Biochemist: The target is a DUF5069 domain-containing protein from a Poribacteria bacterium, possibly just one domain of it, and the binder is a 93-residue helical minibinder.

Target: MNIRSPYDQLAGCTWFARIVDKIRRDQEGTLGEVYQEYLCNPSATDGLFLYFFDIDSDDLVDKVCEGLTDEELERWFLGLEEATPEMIRDWNNFGVTLGTKGPRARLKFEEALQTIYSGRDDPDVQTFYDLIDWDEGRFPNPKREQYFA

Starting binder: RSELAEEIAEEILKIVLSGDEDALSKAFDEIEKKLGNNEYVKDALFNFEGYAISIINDPEKLEKLRKEAAVDISASEIFEKFEKFIEKILGKS

Co-folded model of the target and the binder:
Amino acid sequence: MNIRSPYDQLAGCTWFARIVDKIRRDQEGTLGEVYQEYLCNPSATDGLFLYFFDIDSDDLVDKVCEGLTDEELERWFLGLEEATPEMIRDWNNFGVTLGTKGPRARLKFEEALQTIYSGRDDPDVQTFYDLIDWDEGRFPNPKREQYFA
Amino acid sequence: RSELAEEIAEEILKIVLSGDEDALSKAFDEIEKKLGNNEYVKDALFNFEGYAISIINDPEKLEKLRKEAAVDISASEIFEKFEKFIEKILGKS
Repeated sequence: MNIRSPYDQLAGCTWFARIVDKIRRDQEGTLGEVYQEYLCNPSATDGLFLYFFDIDSDDLVDKVCEGLTDEELERWFLGLEEATPEMIRDWNNFGVTLGTKGPRARLKFEEALQTIYSGRDDPDVQTFYDLIDWDEGRFPNPKREQYFA
Repeated sequence: RSELAEEIAEEILKIVLSGDEDALSKAFDEIEKKLGNNEYVKDALFNFEGYAISIINDPEKLEKLRKEAAVDISASEIFEKFEKFIEKILGKS
């Protein structure tokens, strides 16, 4: 089962498709241990996505594990108070730049390159979305071009 | 505790309105000292700082926010989001 790219969308929202795929694989027992560590982790991008839209991780996990389809999950998400067109646009513009904005983000990205991806330092990538796509064999992802013209 | 989250959110929002990224970075350094120097606080602040900077770098969003803040800074959608970020950090730290 493939885990979709950070750039893949549900309800027009980047990252959402990816976190849903991780939850589905975890439910099926096919999610690797590294991915399990980061699933809905409040200290990583899953957690940032959930914080941004004021989503309780248990609520999202419950919806996915109930067997809701992508279309049903989109309708549920769009019913959330925080899931307005403006906030989805803000998330997409912010999320695709993760790792580039601010000294804390830059430090965390550089640590990931030096400690987690050491010995694989060939990619000319600057963001977490692109780093994940590179690691998973999708970089350069054509879908990124709409954000970086 | 709720008062602390409100105070920090207002401080950060005022700096965002000024557009001063250096002042923002210094403010987050002070917030880290106040909330604790552990991995959870550091990771949560990396997310929060990044979001605050993204607003500064979005001129249309920043101008809309300035107009809202001129009426009532505490009623803005962004103020409430900042406050929620901080409250979650406080609840976990």

What does the site look like?

Structural biologist: The target offers a hydrophobic patch of L48, Y51, F52 and F94. K101, R104 and K108 form a basic region around P103, while D54, E82, E86 and D90 supply negative charge. Every structure and outcome here is a model's prediction, not an experimental finding.

Biochemist: Each trial is compared with the best design so far, the template. Should D43->W with E49->A go into the affinity-maturation round?

Structural biologist: No; the pair is predicted to undermine binding severely. In the template's third helix, D43 forms a salt bridge with target K108, and E49 with target R104. The variant has no reliable pose. Removing acids that face a basic surface is a plausible cause, though tryptophan's bulk could also matter.

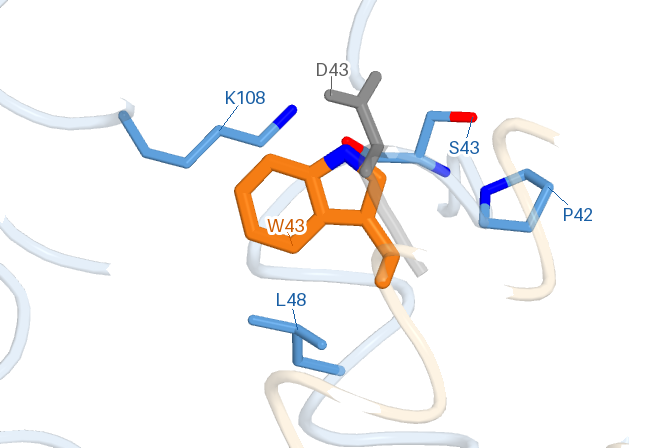
D43->W beside target P42, S43, L48 and K108, with the old side chain gray, the new one orange and target residues blue. These views use one predicted model apiece and draw its polar contacts as dashes; the text goes by what most predictions agree on, which may be fewer bonds.

Biochemist: Should I expect K81->N with F82->M to boost binding?

Structural biologist: No, expect a steep decline. Binder K81, in the fifth helix, hydrogen-bonds to the backbone of target F52, pairs with target E82 and rests against target M87. The model cannot place the variant confidently. Asparagine probably lacks the reach and charge for that job, but binder F82, which has no stable target contact, might matter to the fold.

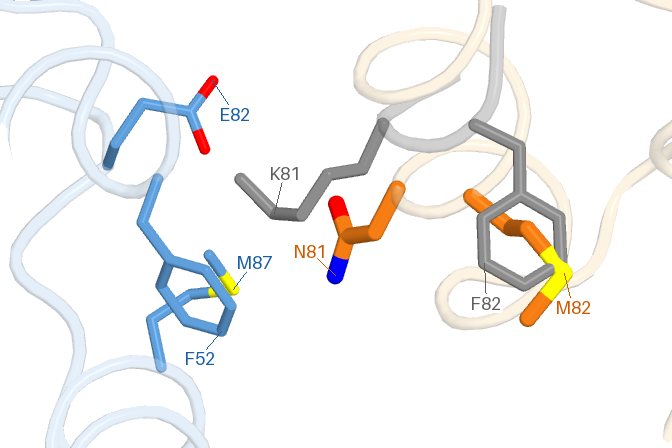
K81->N and F82->M with target F52, E82 and M87.

Biochemist: Is this binder improved by E77->H?

Structural biologist: It appears not; predicted binding hardly changes. Histidine in this fifth-helix position removes a like-charge encounter with target E86 and hydrogen-bonds to target E82. Elsewhere, binder F28 loses its backbone hydrogen bond to target R104, so gains and losses may cancel. The template keeps E77.

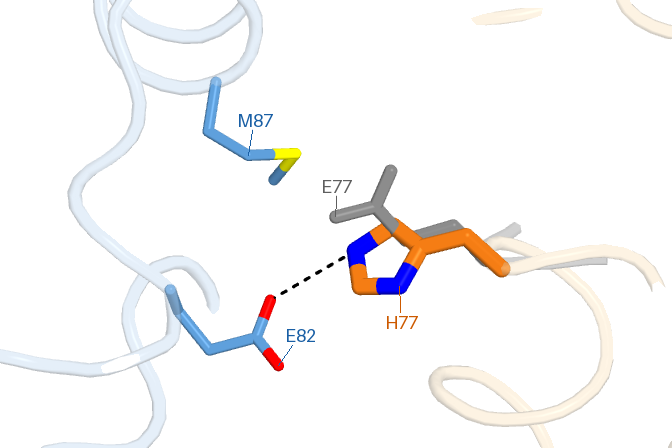
E77->H near target E82 and M87.

Biochemist: Good or bad for binding: E32->I with Y40->L?

Structural biologist: Very bad, by prediction. Binder E32, in the second helix, forms a salt bridge with target R104, and binder Y40, in the third, lies against target P42. No dependable pose emerges. Isoleucine cannot pair with arginine and leucine offers less surface than tyrosine, so either could be responsible.

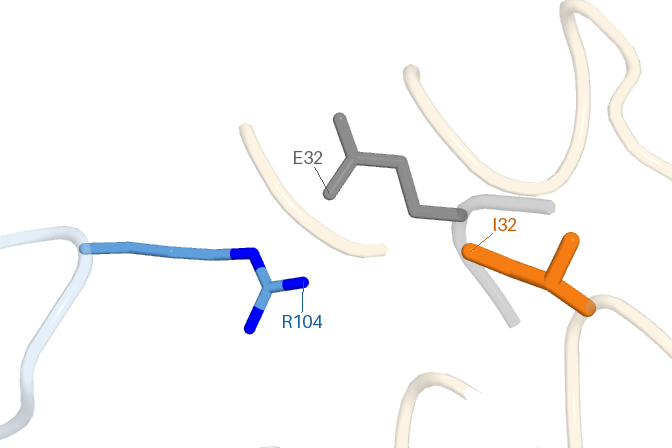
E32->I beside target R104, with the two designs superposed.

Biochemist: Should S25->I go into the maturation round?

Structural biologist: Yes; it seems to boost predicted binding greatly. The serine, in the binder's second helix, only grazes target P103 and R104, whereas isoleucine settles against P103. A branched hydrophobic side chain probably covers the nonpolar proline ring as a small polar one cannot. This becomes the template.

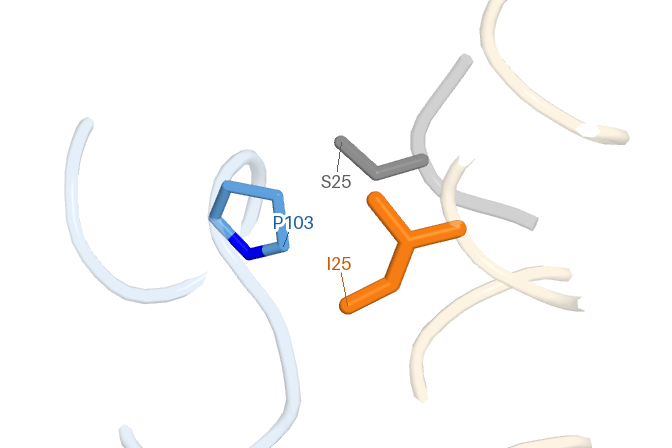
S25->I next to target P103.

Biochemist: Should I expect I25->S with L90->A to boost binding?

Structural biologist: No, expect a large drop. Binder position 25 goes back to skimming target P103, while position 90 has no lasting target contact either way. Binder Y40 gains contacts with target P42 and Y51, evidently too little to compensate. Since the previous trial isolates position 25, the reversal probably explains much of the loss. I25 stays.

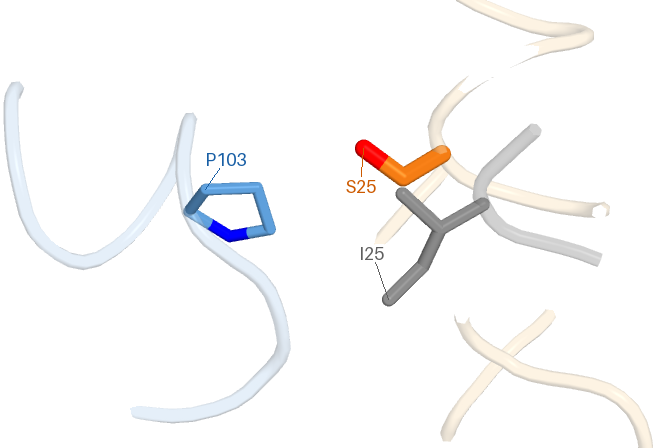
I25->S next to target P103.

Biochemist: Is the binder improved by D43->L with E49->Q?

Structural biologist: It appears not; predicted binding worsens sharply. The template's D43 hydrogen-bonds to target S43 and pairs with target K108, while its E49 engages both the backbone and the charge of target R104. The variant finds no trustworthy pose. Glutamine keeps glutamate's size, which hints that charge matters, but these positions again change together.

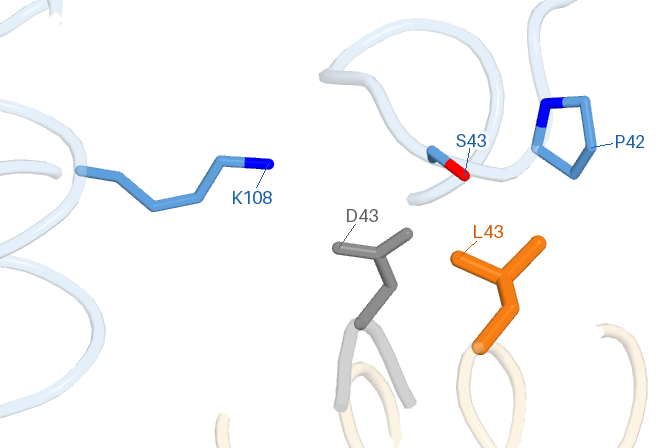
D43->L among target P42, S43 and K108.

Biochemist: Good or bad for binding: G50->R?

Structural biologist: Decidedly bad in the model. This third-helix glycine just brushes target F94 and K101. Arginine instead lies against target L48, and the binder shifts, separating its I25 from target P103 and its F28 and D29 from target R104. I infer that a long, positive side chain does not fit here in the original pose.

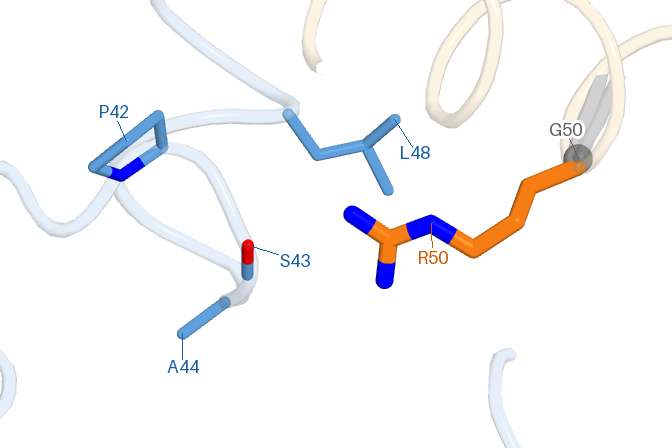
G50->R with target P42, S43, A44 and L48, with the two designs superposed.

Biochemist: Should S54->D with I89->A go into the maturation round?

Structural biologist: No; the pair seems to undermine predicted binding. At binder position 54, aspartate keeps serine's contact with target F94 and adds a salt bridge to target K101. However, alanine loses binder I89's faint touch on target Y51, and the bridges from binder D58 and K61 to target R89 and D90 disappear. Burying charge against an aromatic ring may be costly, though neither mutation is isolated.

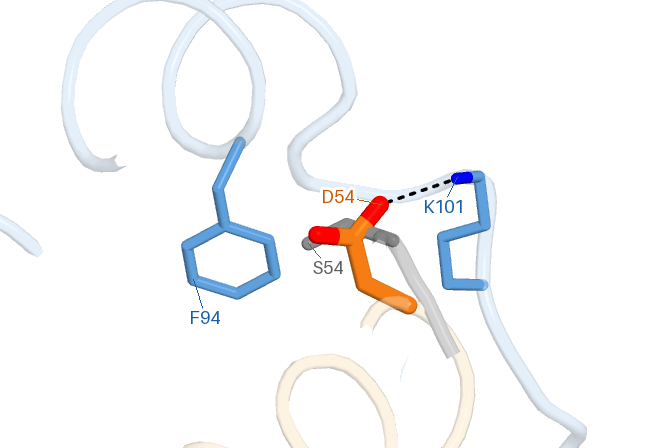
S54->D beside target F94 and K101.

Biochemist: Should I expect F46->Q with Y51->V to boost binding?

Structural biologist: No, expect a major decline. Both sit in the binder's third helix: F46 covers target R104, A105 and K108, while Y51 nestles against target F52 and F94 and hydrogen-bonds to target D90. The variant's placement is too uncertain to read. Making one position polar and shrinking the other probably strips away central hydrophobic packing.

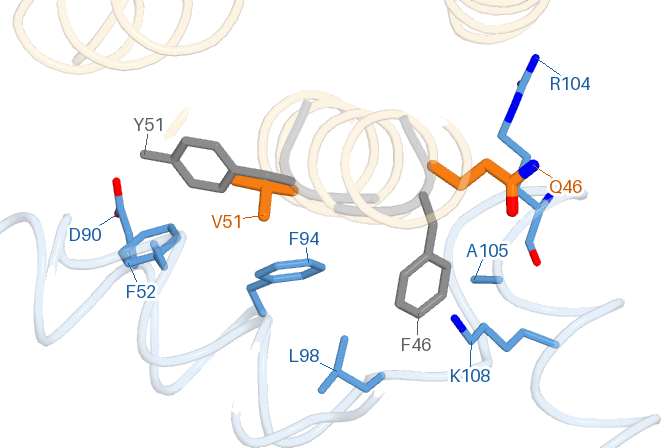
F46->Q and Y51->V with target F52, D90, F94, L98, R104, A105 and K108, with the two designs superposed.

Biochemist: Is the binder improved by E49->D with K84->E?

Structural biologist: It appears not; binding is predicted to be much weaker. The shorter aspartate keeps the salt bridge to target R104 but loses the hydrogen bond to its backbone and the contact with target P103. In the binder's fifth helix, reversing K84's charge breaks bridges to target E81 and E82, leaving a backbone hydrogen bond to target Y51. Lost reach and mismatched charge could both contribute.

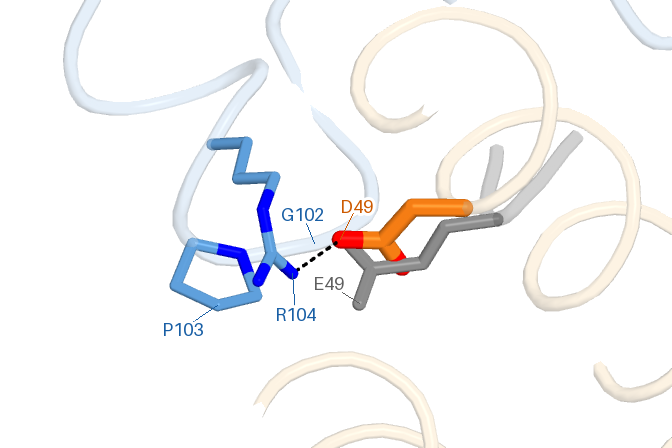
E49->D near target G102, P103 and R104.

Biochemist: Good or bad for binding: G50->S with K88->D?

Structural biologist: Good, according to the prediction. Serine sits against target F94 and hydrogen-bonds to the backbone of target K101, apparently small enough to fit where arginine does not. Binder D88 still touches target Y51 but gives up lysine's hydrogen bond there and its bridge to target D54. Binder K84 now bonds to that tyrosine's backbone. Serine offers the easier explanation, but the credit belongs to the pair, and both enter the template.

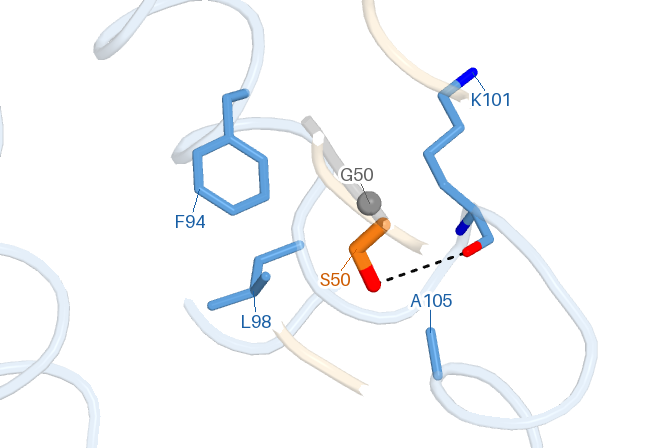
G50->S among target F94, L98, K101 and A105.

Biochemist: Should K81->P go into the maturation round?

Structural biologist: No; it seems to cut predicted binding drastically. Proline touches target Y51 and F52, but lysine's hydrogen bond to the F52 backbone and its bridge to target E82 are gone. Proline may also distort the binder's helix, although the poor result with the asparagine variant suggests that losing lysine matters in itself.

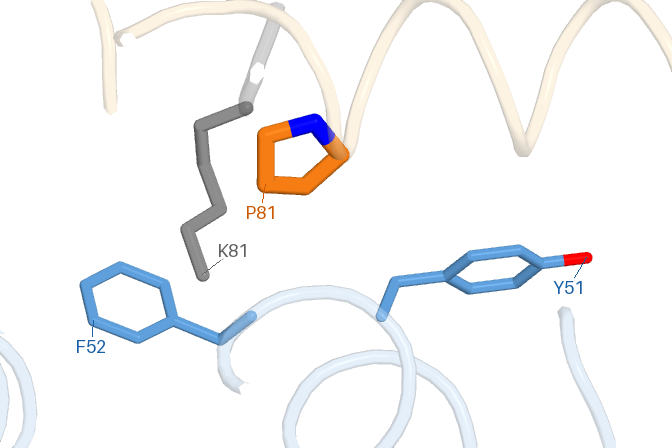
K81->P beside target Y51 and F52, with the two designs superposed.

Biochemist: Should I expect Y51->K with F85->R to boost binding?

Structural biologist: No, expect a heavy loss. The binder's Y51 covers target F52 and F94, and its F85 covers target L48 and F52. The lysine reaches target Y51 and F52, the arginine reaches target Y51, and the pose moves. Neither takes over the contacts with target F94 or L48, so charged groups seem poor substitutes for rings on this patch.

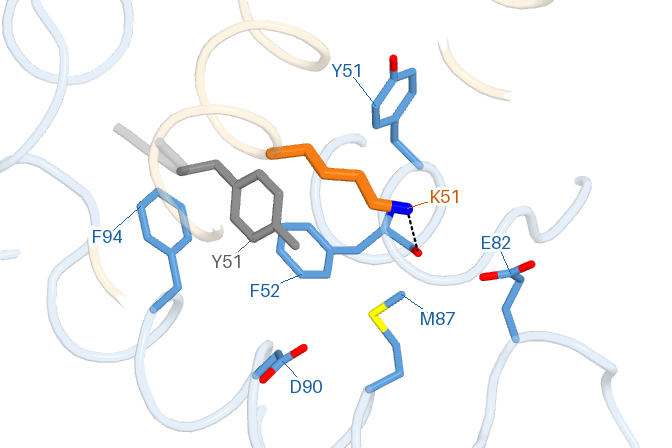
Y51->K with target Y51, F52, E82, M87, D90 and F94.

Biochemist: Is the binder improved by E32->N with K81->A?

Structural biologist: It appears not; modelled binding falls a long way. Asparagine scarcely reaches target R104, where glutamate makes a salt bridge, and alanine keeps none of lysine's contacts with target F52 and E82. Both losses fit the earlier trials at these positions, but their shares cannot be separated.

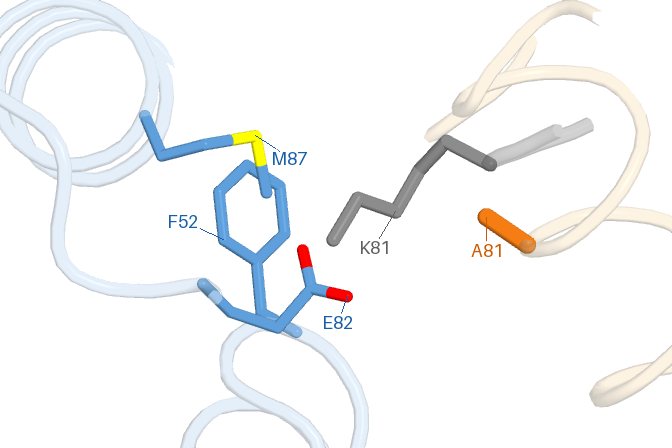
K81->A near target F52, E82 and M87.

Biochemist: Good or bad for binding: F46->L with K84->R?

Structural biologist: Good, as computed. Leucine loses phenylalanine's contact with target L98 but still covers target R104, A105 and K108, suggesting that a nonpolar side chain suffices without a ring. Arginine preserves lysine's bridge to target D54 and the hydrogen bonding with target Y51. Binder N57 also gains a hydrogen bond to target K101. These modest changes do not clearly explain the gain or assign it to either mutation. Both are kept.

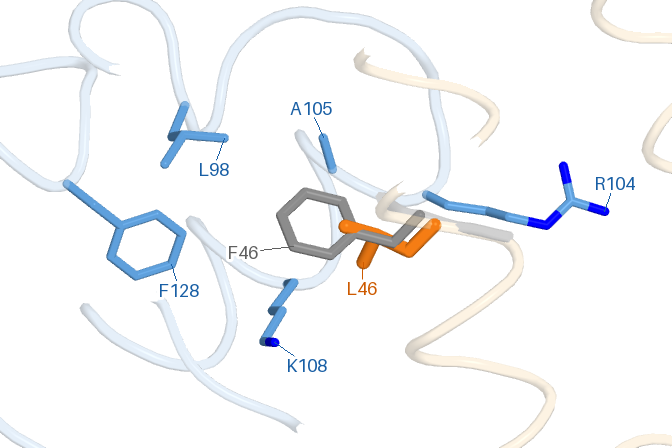
F46->L among target L98, R104, A105, K108 and F128.

Biochemist: Which design comes out best overall?

Structural biologist: That latest one, carrying S25->I, F46->L, G50->S, K84->R and K88->D. It has a confidently modelled interface and is predicted to bind far better than the starting design.

Final binder: RSELAEEIAEEILKIVLSGDEDALIKAFDEIEKKLGNNEYVKDALLNFESYAISIINDPEKLEKLRKEAAVDISASEIFEKFERFIEDILGKS

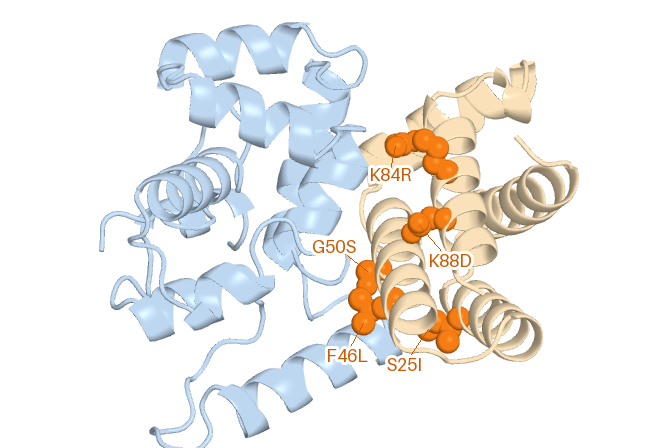
The final complex, with the target pale blue, the binder pale orange and side chains that differ from the start as orange spheres.

Biochemist: What does this target want from a binder?

Structural biologist: The predictions favor hydrophobic packing flanked by complementary charges. The clearest gain is binder I25 against target P103. They also favor a nonpolar residue at binder 46, a small one such as serine at 50, and aromatics at 51 and 85 over target F52, F94 and L48. Binder E32, D43 and E49 suit target R104 and K108, while K81 and a basic residue at 84 suit target E82, D54 and nearby backbone.

They disfavor neutralizing or shortening those acids, replacing K81, putting a long charged residue at 50, and swapping the hydrophobic contacts for polar ones. Apart from S25->I, G50->R and K81->P, these lessons rest on paired mutations, so they are less certain for any single position.